Scientist: The target is a bacterial transcriptional repressor, or one domain of it: MHSHNHEKEQQQADSPADPVFDSLRKRGHRVTAQRELILQIFRDLPHGQHLSAEELHGALVERGSSVSLATAYRTLKLLTSMGLLRELDFAEGHKHYELKQDDLPHQHIICTRCNSTLEFEDHFLEEAGQKIGARYNFDVVDAQFKIFGLCPDCRKLSR
The starting design is an 82-residue minibinder: MTRARRLLERLRRLNEEREAAVRAGDPEQKELEKRALRVMARILNLVEEGRASEEEIELAKEPFKEFRRIDYEARRAEAAAQ

Modelled complex:
Amino acid sequence: MHSHNHEKEQQQADSPADPVFDSLRKRGHRVTAQRELILQIFRDLPHGQHLSAEELHGALVERGSSVSLATAYRTLKLLTSMGLLRELDFAEGHKHYELKQDDLPHQHIICTRCNSTLEFEDHFLEEAGQKIGARYNFDVVDAQFKIFGLCPDCRKLSR
Amino acid sequence: MTRARRLLERLRRLNEEREAAVRAGDPEQKELEKRALRVMARILNLVEEGRASEEEIELAKEPFKEFRRIDYEARRAEAAAQ
Repeated sequence: MHSHNHEKEQQQADSPADPVFDSLRKRGHRVTAQRELILQIFRDLPHGQHLSAEELHGALVERGSSVSLATAYRTLKLLTSMGLLRELDFAEGHKHYELKQDDLPHQHIICTRCNSTLEFEDHFLEEAGQKIGARYNFDVVDAQFKIFGLCPDCRKLSR
Repeated sequence: MTRARRLLERLRRLNEEREAAVRAGDPEQKELEKRALRVMARILNLVEEGRASEEEIELAKEPFKEFRRIDYEARRAEAAAQ
């Protein structure tokens, strides 16, 4: 006769009176909501824009999230490893993240004085990355070309 | 079937449905986007908790890339309608 165990399992599964189980479930929903919010922030980011971990963290705090900077950074690295985001190394040493777009890698021209960034796409640069990868028998998952210089405004100031 | 594989399968189906809705100009694509983002967030939780195998993490890359491609298509379609 197994109705005894069946009833006990049903009562435990249906009971909202287990505060430990309820607390764990609520924490799981909050973590999912936080990651969904991160994905939405990048979805809504204007094309060609990018965020540092600090900037993402600030946007999350503005929206009422209690996520730590360390957690935001871990999520960014995870999304990069999954192929949704592209990690950018800028001259200031902090990493920035952008939504990884389709076929052409988005290339960047960066002002070394003010960090203003101009985005461009170049088919020949993408082809060069694939050819170099093939030459060395790499399966290319990303290729980034960066140009560092002075923007027009900073060129005026430098003289 | 593991929870990770069920979520990946659901994400693949949501991507297919959303792509069709985007191409048809069907506003349901916005609800499908929301559902896909939630499934993606759940997959990320499993990966960070160590509850997704290396094979499952690799399998997730394609549907995440597919979501991005469809989302770009949807944003272009919205811009053209303005």
How does it sit?

Colleague: Mainly on its second and third helices. Binder Leu44, Val47 and Phe64 cover a hydrophobic patch formed by target Leu78, Leu79, Met82 and Leu84. Binder Glu48 pairs with target Arg35 and Arg74, and binder Glu33 and Asp71 with target Arg43. All structures and outcomes here are computed predictions, untested by experiment.

Scientist: I need something at least as good as the start. Does p.Leu44Tyr in the binder's second helix clear that bar?

Colleague: No, it is predicted to fall far short. Leu44 rests against target Leu78, Leu79 and Met82, while the tyrosine variant has no reliable placement. A bulky ring with a hydroxyl may fit this patch poorly.

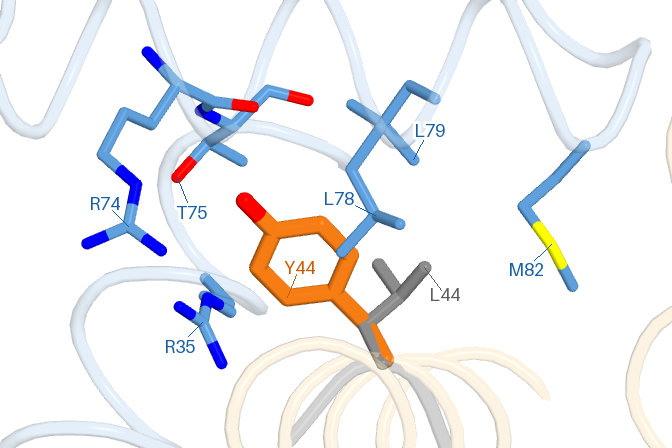
The p.Leu44Tyr variant overlaid on the earlier pose near target Leu78, Leu79 and Met82, with the old side chain gray, the new orange and target residues blue. Here and below, any dashes link polar atoms that lie close in one sampled model; the text goes by what most predictions agree on, which may be fewer bonds.

Scientist: Is its neighbor's substitution, p.Asn45His, neutral for binding?

Colleague: No, it is predicted to help, and this becomes the working design. Asn45 hydrogen-bonds to target Thr32 and Arg35, whereas histidine lies against target Gly28 and Val31, a small surface that may suit a flat ring. Binder Glu48 also trades its salt bridge with target Arg74 for a hydrogen bond to Thr75.

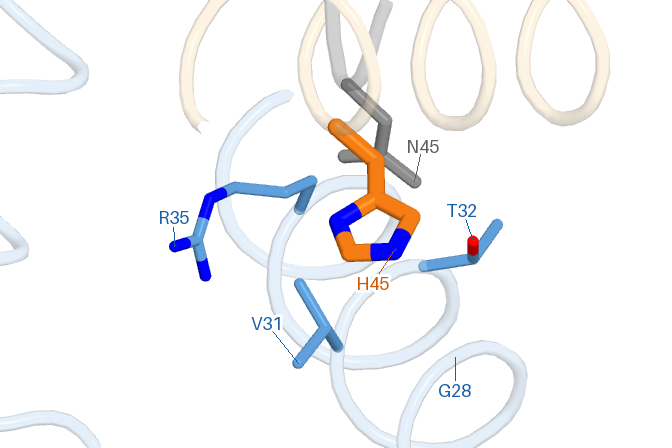
The p.Asn45His substitution beside target Gly28, Val31, Thr32 and Arg35.

Scientist: How does p.Leu32Phe, in the same helix, affect affinity?

Colleague: Predicted affinity decreases. Neither side chain makes lasting contact with the target, so any effect is probably indirect. Binder Phe64 loses target Leu79, while binder Tyr72 gains target Leu104.

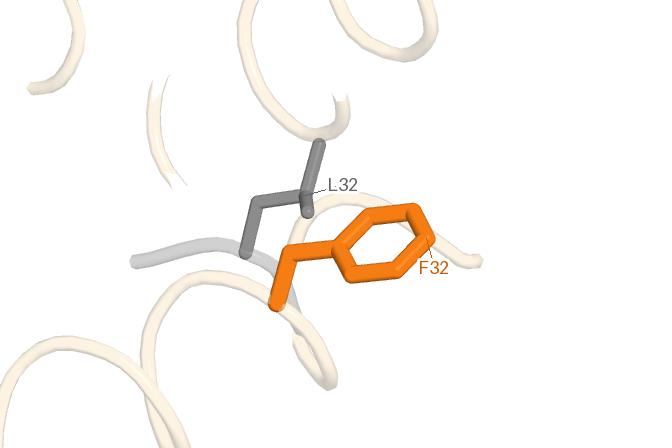
The p.Leu32Phe substitution, with no target residue close enough to draw.

Scientist: Is p.Glu48Lys likely to strengthen binding?

Colleague: No, it is predicted to weaken it greatly. Binder Glu48 forms a salt bridge with target Arg35 and a hydrogen bond with Thr75. With lysine, no dependable binding arrangement emerges, plausibly because a positive charge now faces the arginine.

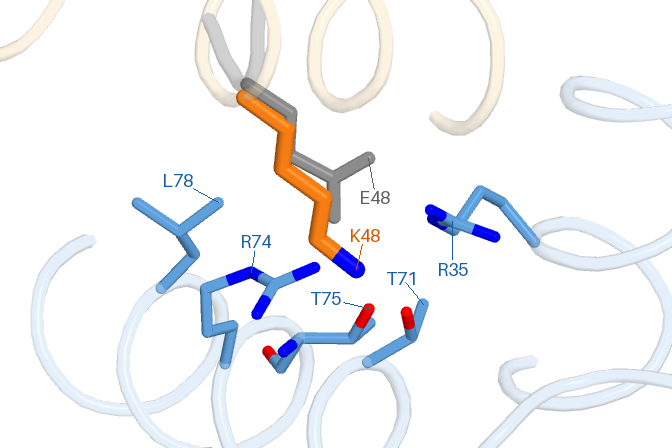
The p.Glu48Lys variant overlaid on the earlier pose near target Arg35, Arg74 and Thr75.

Scientist: Does the next step, p.Glu49Phe, at least match the working design?

Colleague: No, it ranks far lower in the predictions. Binder Glu49 has no persistent target partner, yet phenylalanine there leaves the binder's placement uncertain. The contacts don't explain this.

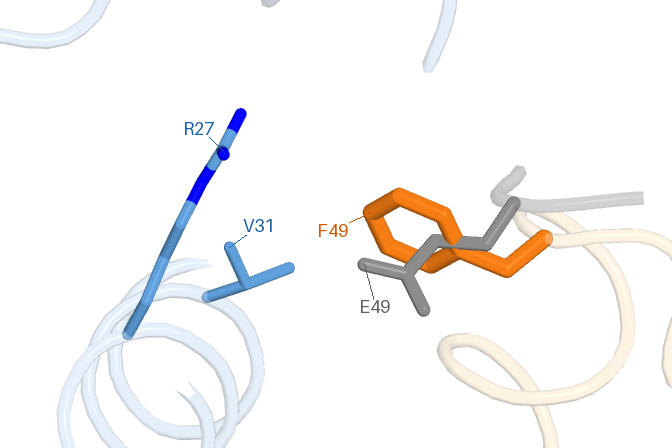
The p.Glu49Phe substitution near target Arg27 and Val31.

Scientist: Is p.Met40Lys, midway along the second helix, a neutral change?

Colleague: No, it is predicted to be very detrimental. Binder Met40 touches target Leu84, and the lysine variant finds no convincing fit. Lysine is similarly long and flexible, but its charge is probably costly against a hydrophobic surface.

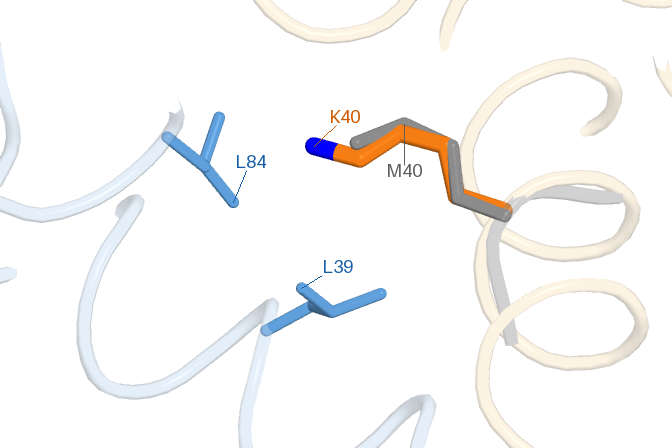
The p.Met40Lys variant overlaid on the earlier pose near target Leu39 and Leu84.

Scientist: Evaluate the effect of p.His45Gln on affinity.

Colleague: There is no discernible predicted effect, and His45 stays. Glutamine gives up target Gly28, keeps Val31 and hydrogen-bonds to Thr32. Both residues reach Val31, which the original asparagine does not, so that reach may be what matters.

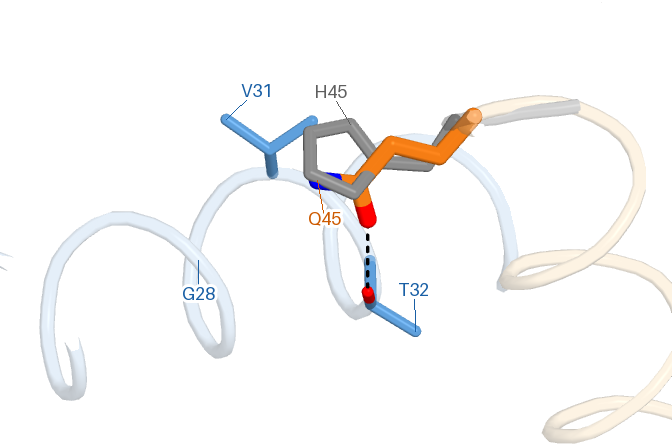
The p.His45Gln substitution beside target Gly28, Val31 and Thr32.

Scientist: Would you expect p.Glu33Gln to strengthen binding?

Colleague: No, it is probably neutral, so Glu33 stays. Glutamine loses the salt bridge with target Arg43 but still leans on that residue, and adds a hydrogen bond to target Gln40. Either the new bond compensates or the charge contributes little.

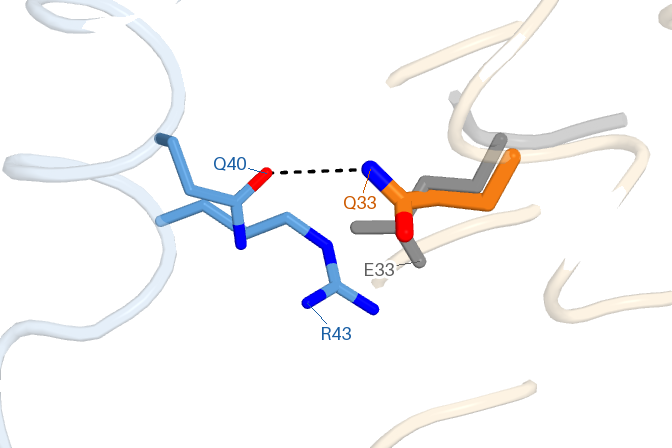
The p.Glu33Gln substitution beside target Gln40 and Arg43.

Scientist: Is p.Glu48Ser at least as good as the working design?

Colleague: No, it is predicted to be much worse. Serine hydrogen-bonds to target Arg35, but the salt bridge, the packing against that arginine and the bond to target Thr75 disappear. Together with the lysine result, this suggests the position needs glutamate's charge, its reach or both.

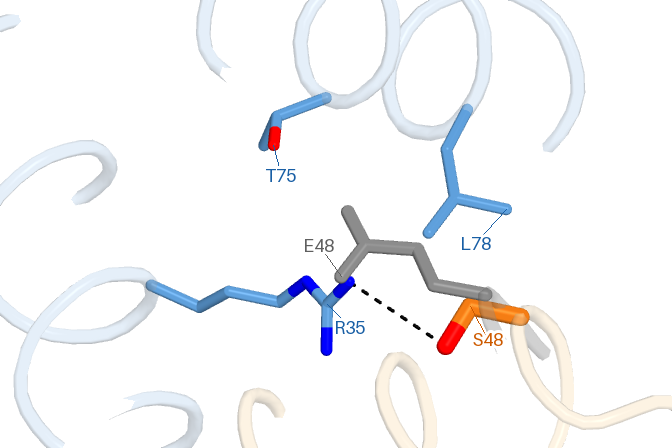
The p.Glu48Ser substitution near target Arg35, Thr75 and Leu78.

Scientist: Is p.Arg75Lys, in the binder's third helix, neutral for binding?

Colleague: No, it is predicted to be beneficial and joins the working design. Binder Arg75 presses against target Arg43, positive against positive. Lysine hydrogen-bonds to that residue's backbone instead. It keeps the charge, so its slimmer tip may simply fit better.

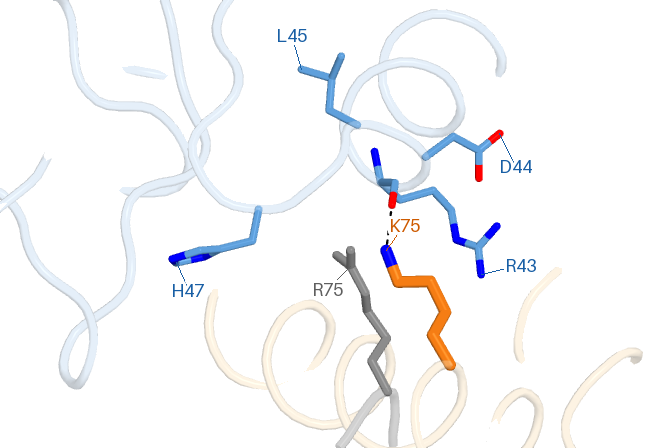
The p.Arg75Lys substitution near target Arg43, Asp44 and Leu45.

Scientist: What does p.Lys34Arg, in the second helix, do to affinity?

Colleague: Predicted affinity drops sharply. Both lysine and arginine merely graze target Glu36, so the contacts offer no explanation.

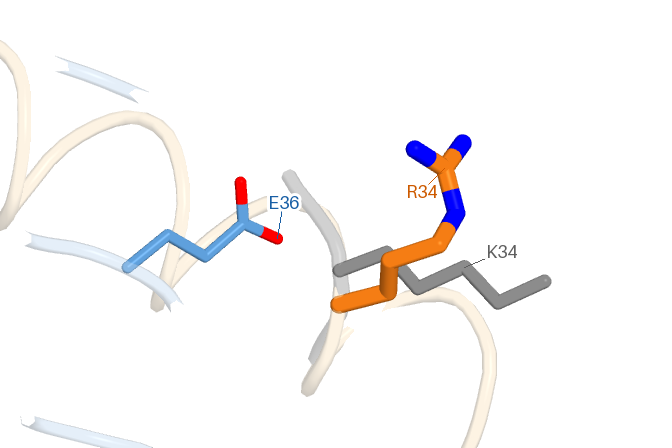
The p.Lys34Arg substitution near target Glu36.

Scientist: Is p.Glu33Leu likely to strengthen binding?

Colleague: Yes, it is predicted to, and the working design takes it on. Leucine gives up the salt bridge but stays against target Arg43, while binder Lys65 gains contact with target Asp103. Arginine has a hydrocarbon stem that leucine may cover well. As with glutamine, the negative charge here looks dispensable.

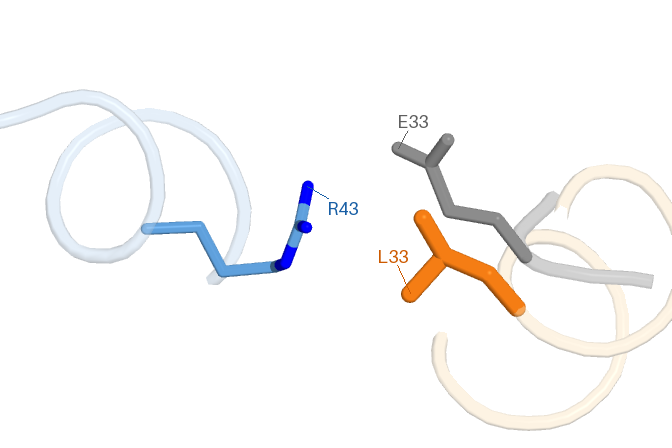
The p.Glu33Leu substitution beside target Arg43.

Scientist: Does p.Arg18Phe, in the binder's first helix, clear the working design's bar?

Colleague: No, it is predicted to fall short. Arg18 sits near the like-charged target Arg43, and phenylalanine removes that charge without finding a lasting partner. The binder shifts, with its Leu37 leaving target Arg43 and its Glu48 losing the bond to target Thr75. Those losses may outweigh any relief from repulsion.

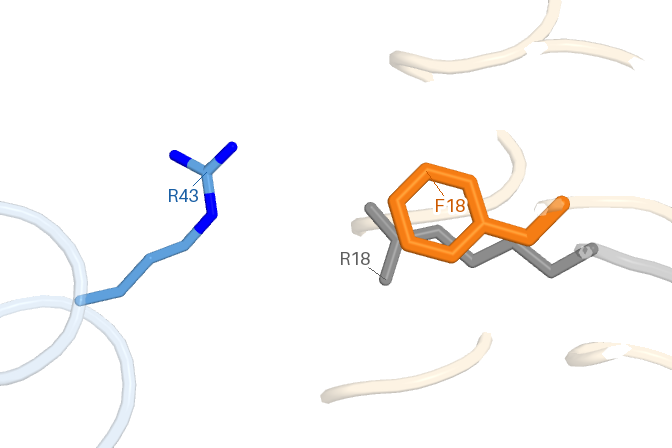
The p.Arg18Phe substitution near target Arg43.

Scientist: On the present working design, is p.Leu44Tyr neutral?

Colleague: No, it is again predicted to be very detrimental. This time it has a defined placement: tyrosine keeps leucine's contacts with target Arg35, Leu39, Leu78 and Leu79 and adds Thr75 and Met82, while binder Leu37 loses target Arg43. Touching more does not mean fitting better, and the ring may crowd the site.

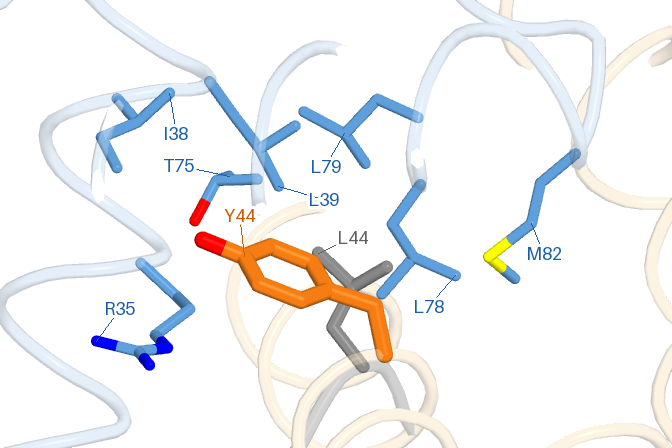
The p.Leu44Tyr substitution among target Arg35, Leu39, Thr75, Leu78, Leu79 and Met82.

Scientist: And how does p.Lys34Arg affect affinity now?

Colleague: It has no discernible predicted effect, and Lys34 stays. Either residue still only brushes target Glu36. The background differs from the earlier attempt only by the neighboring Leu33, so the penalty may depend on context, though the contacts don't show how.

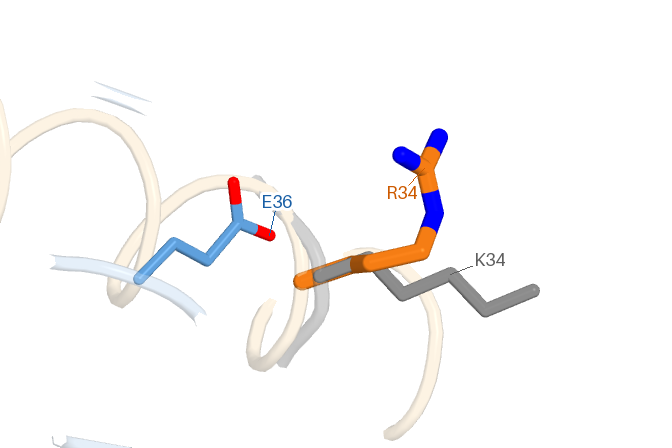
The p.Lys34Arg substitution near target Glu36.

Scientist: Is p.Lys65Arg, in the third helix, likely to strengthen binding?

Colleague: No, it is probably neutral, so Lys65 stays. Lysine forms a salt bridge with target Asp103, whereas arginine only skims target Met82, Gly83 and Asp103. That bridge therefore seems to add little.

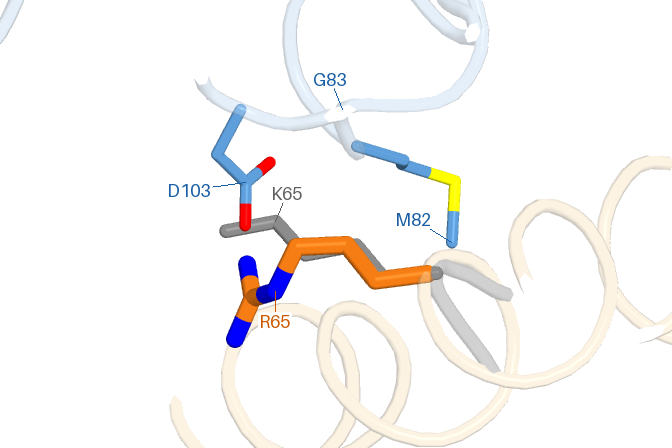
The p.Lys65Arg substitution near target Met82, Gly83 and Asp103.

Scientist: Which design comes out best?

Colleague: The one combining p.Asn45His, p.Arg75Lys and p.Glu33Leu. It is predicted to bind far better than the start, with a confidently modelled interface: MTRARRLLERLRRLNEEREAAVRAGDPEQKELLKRALRVMARILHLVEEGRASEEEIELAKEPFKEFRRIDYEAKRAEAAAQ

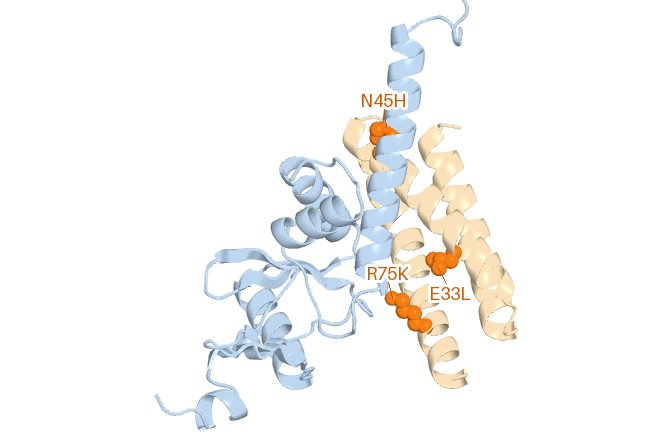
The final complex, with the target pale blue, the binder pale orange and side chains that differ from the start as orange spheres.

Scientist: So what does this target want from a binder?

Colleague: The predictions favor a hydrophobic center, with binder Leu44 against target Leu39, Leu78 and Leu79, and binder Met40 against target Leu39 and Leu84. Binder Val47 and Phe64 extend that cover, though neither is varied here. They also favor glutamate at binder position 48, facing target Arg35 and Thr75, and histidine or glutamine at 45, reaching target Val31. Around target Arg43, they prefer leucine at binder position 33 and lysine at 75, alongside the retained salt bridge from binder Asp71.

On the binder, they argue against tyrosine at 44, lysine at 40, and lysine or serine at 48. Phenylalanine fares poorly at 18, 32 and 49, where the original residues have no steady grip on the target, and arginine at 34 is neutral at best.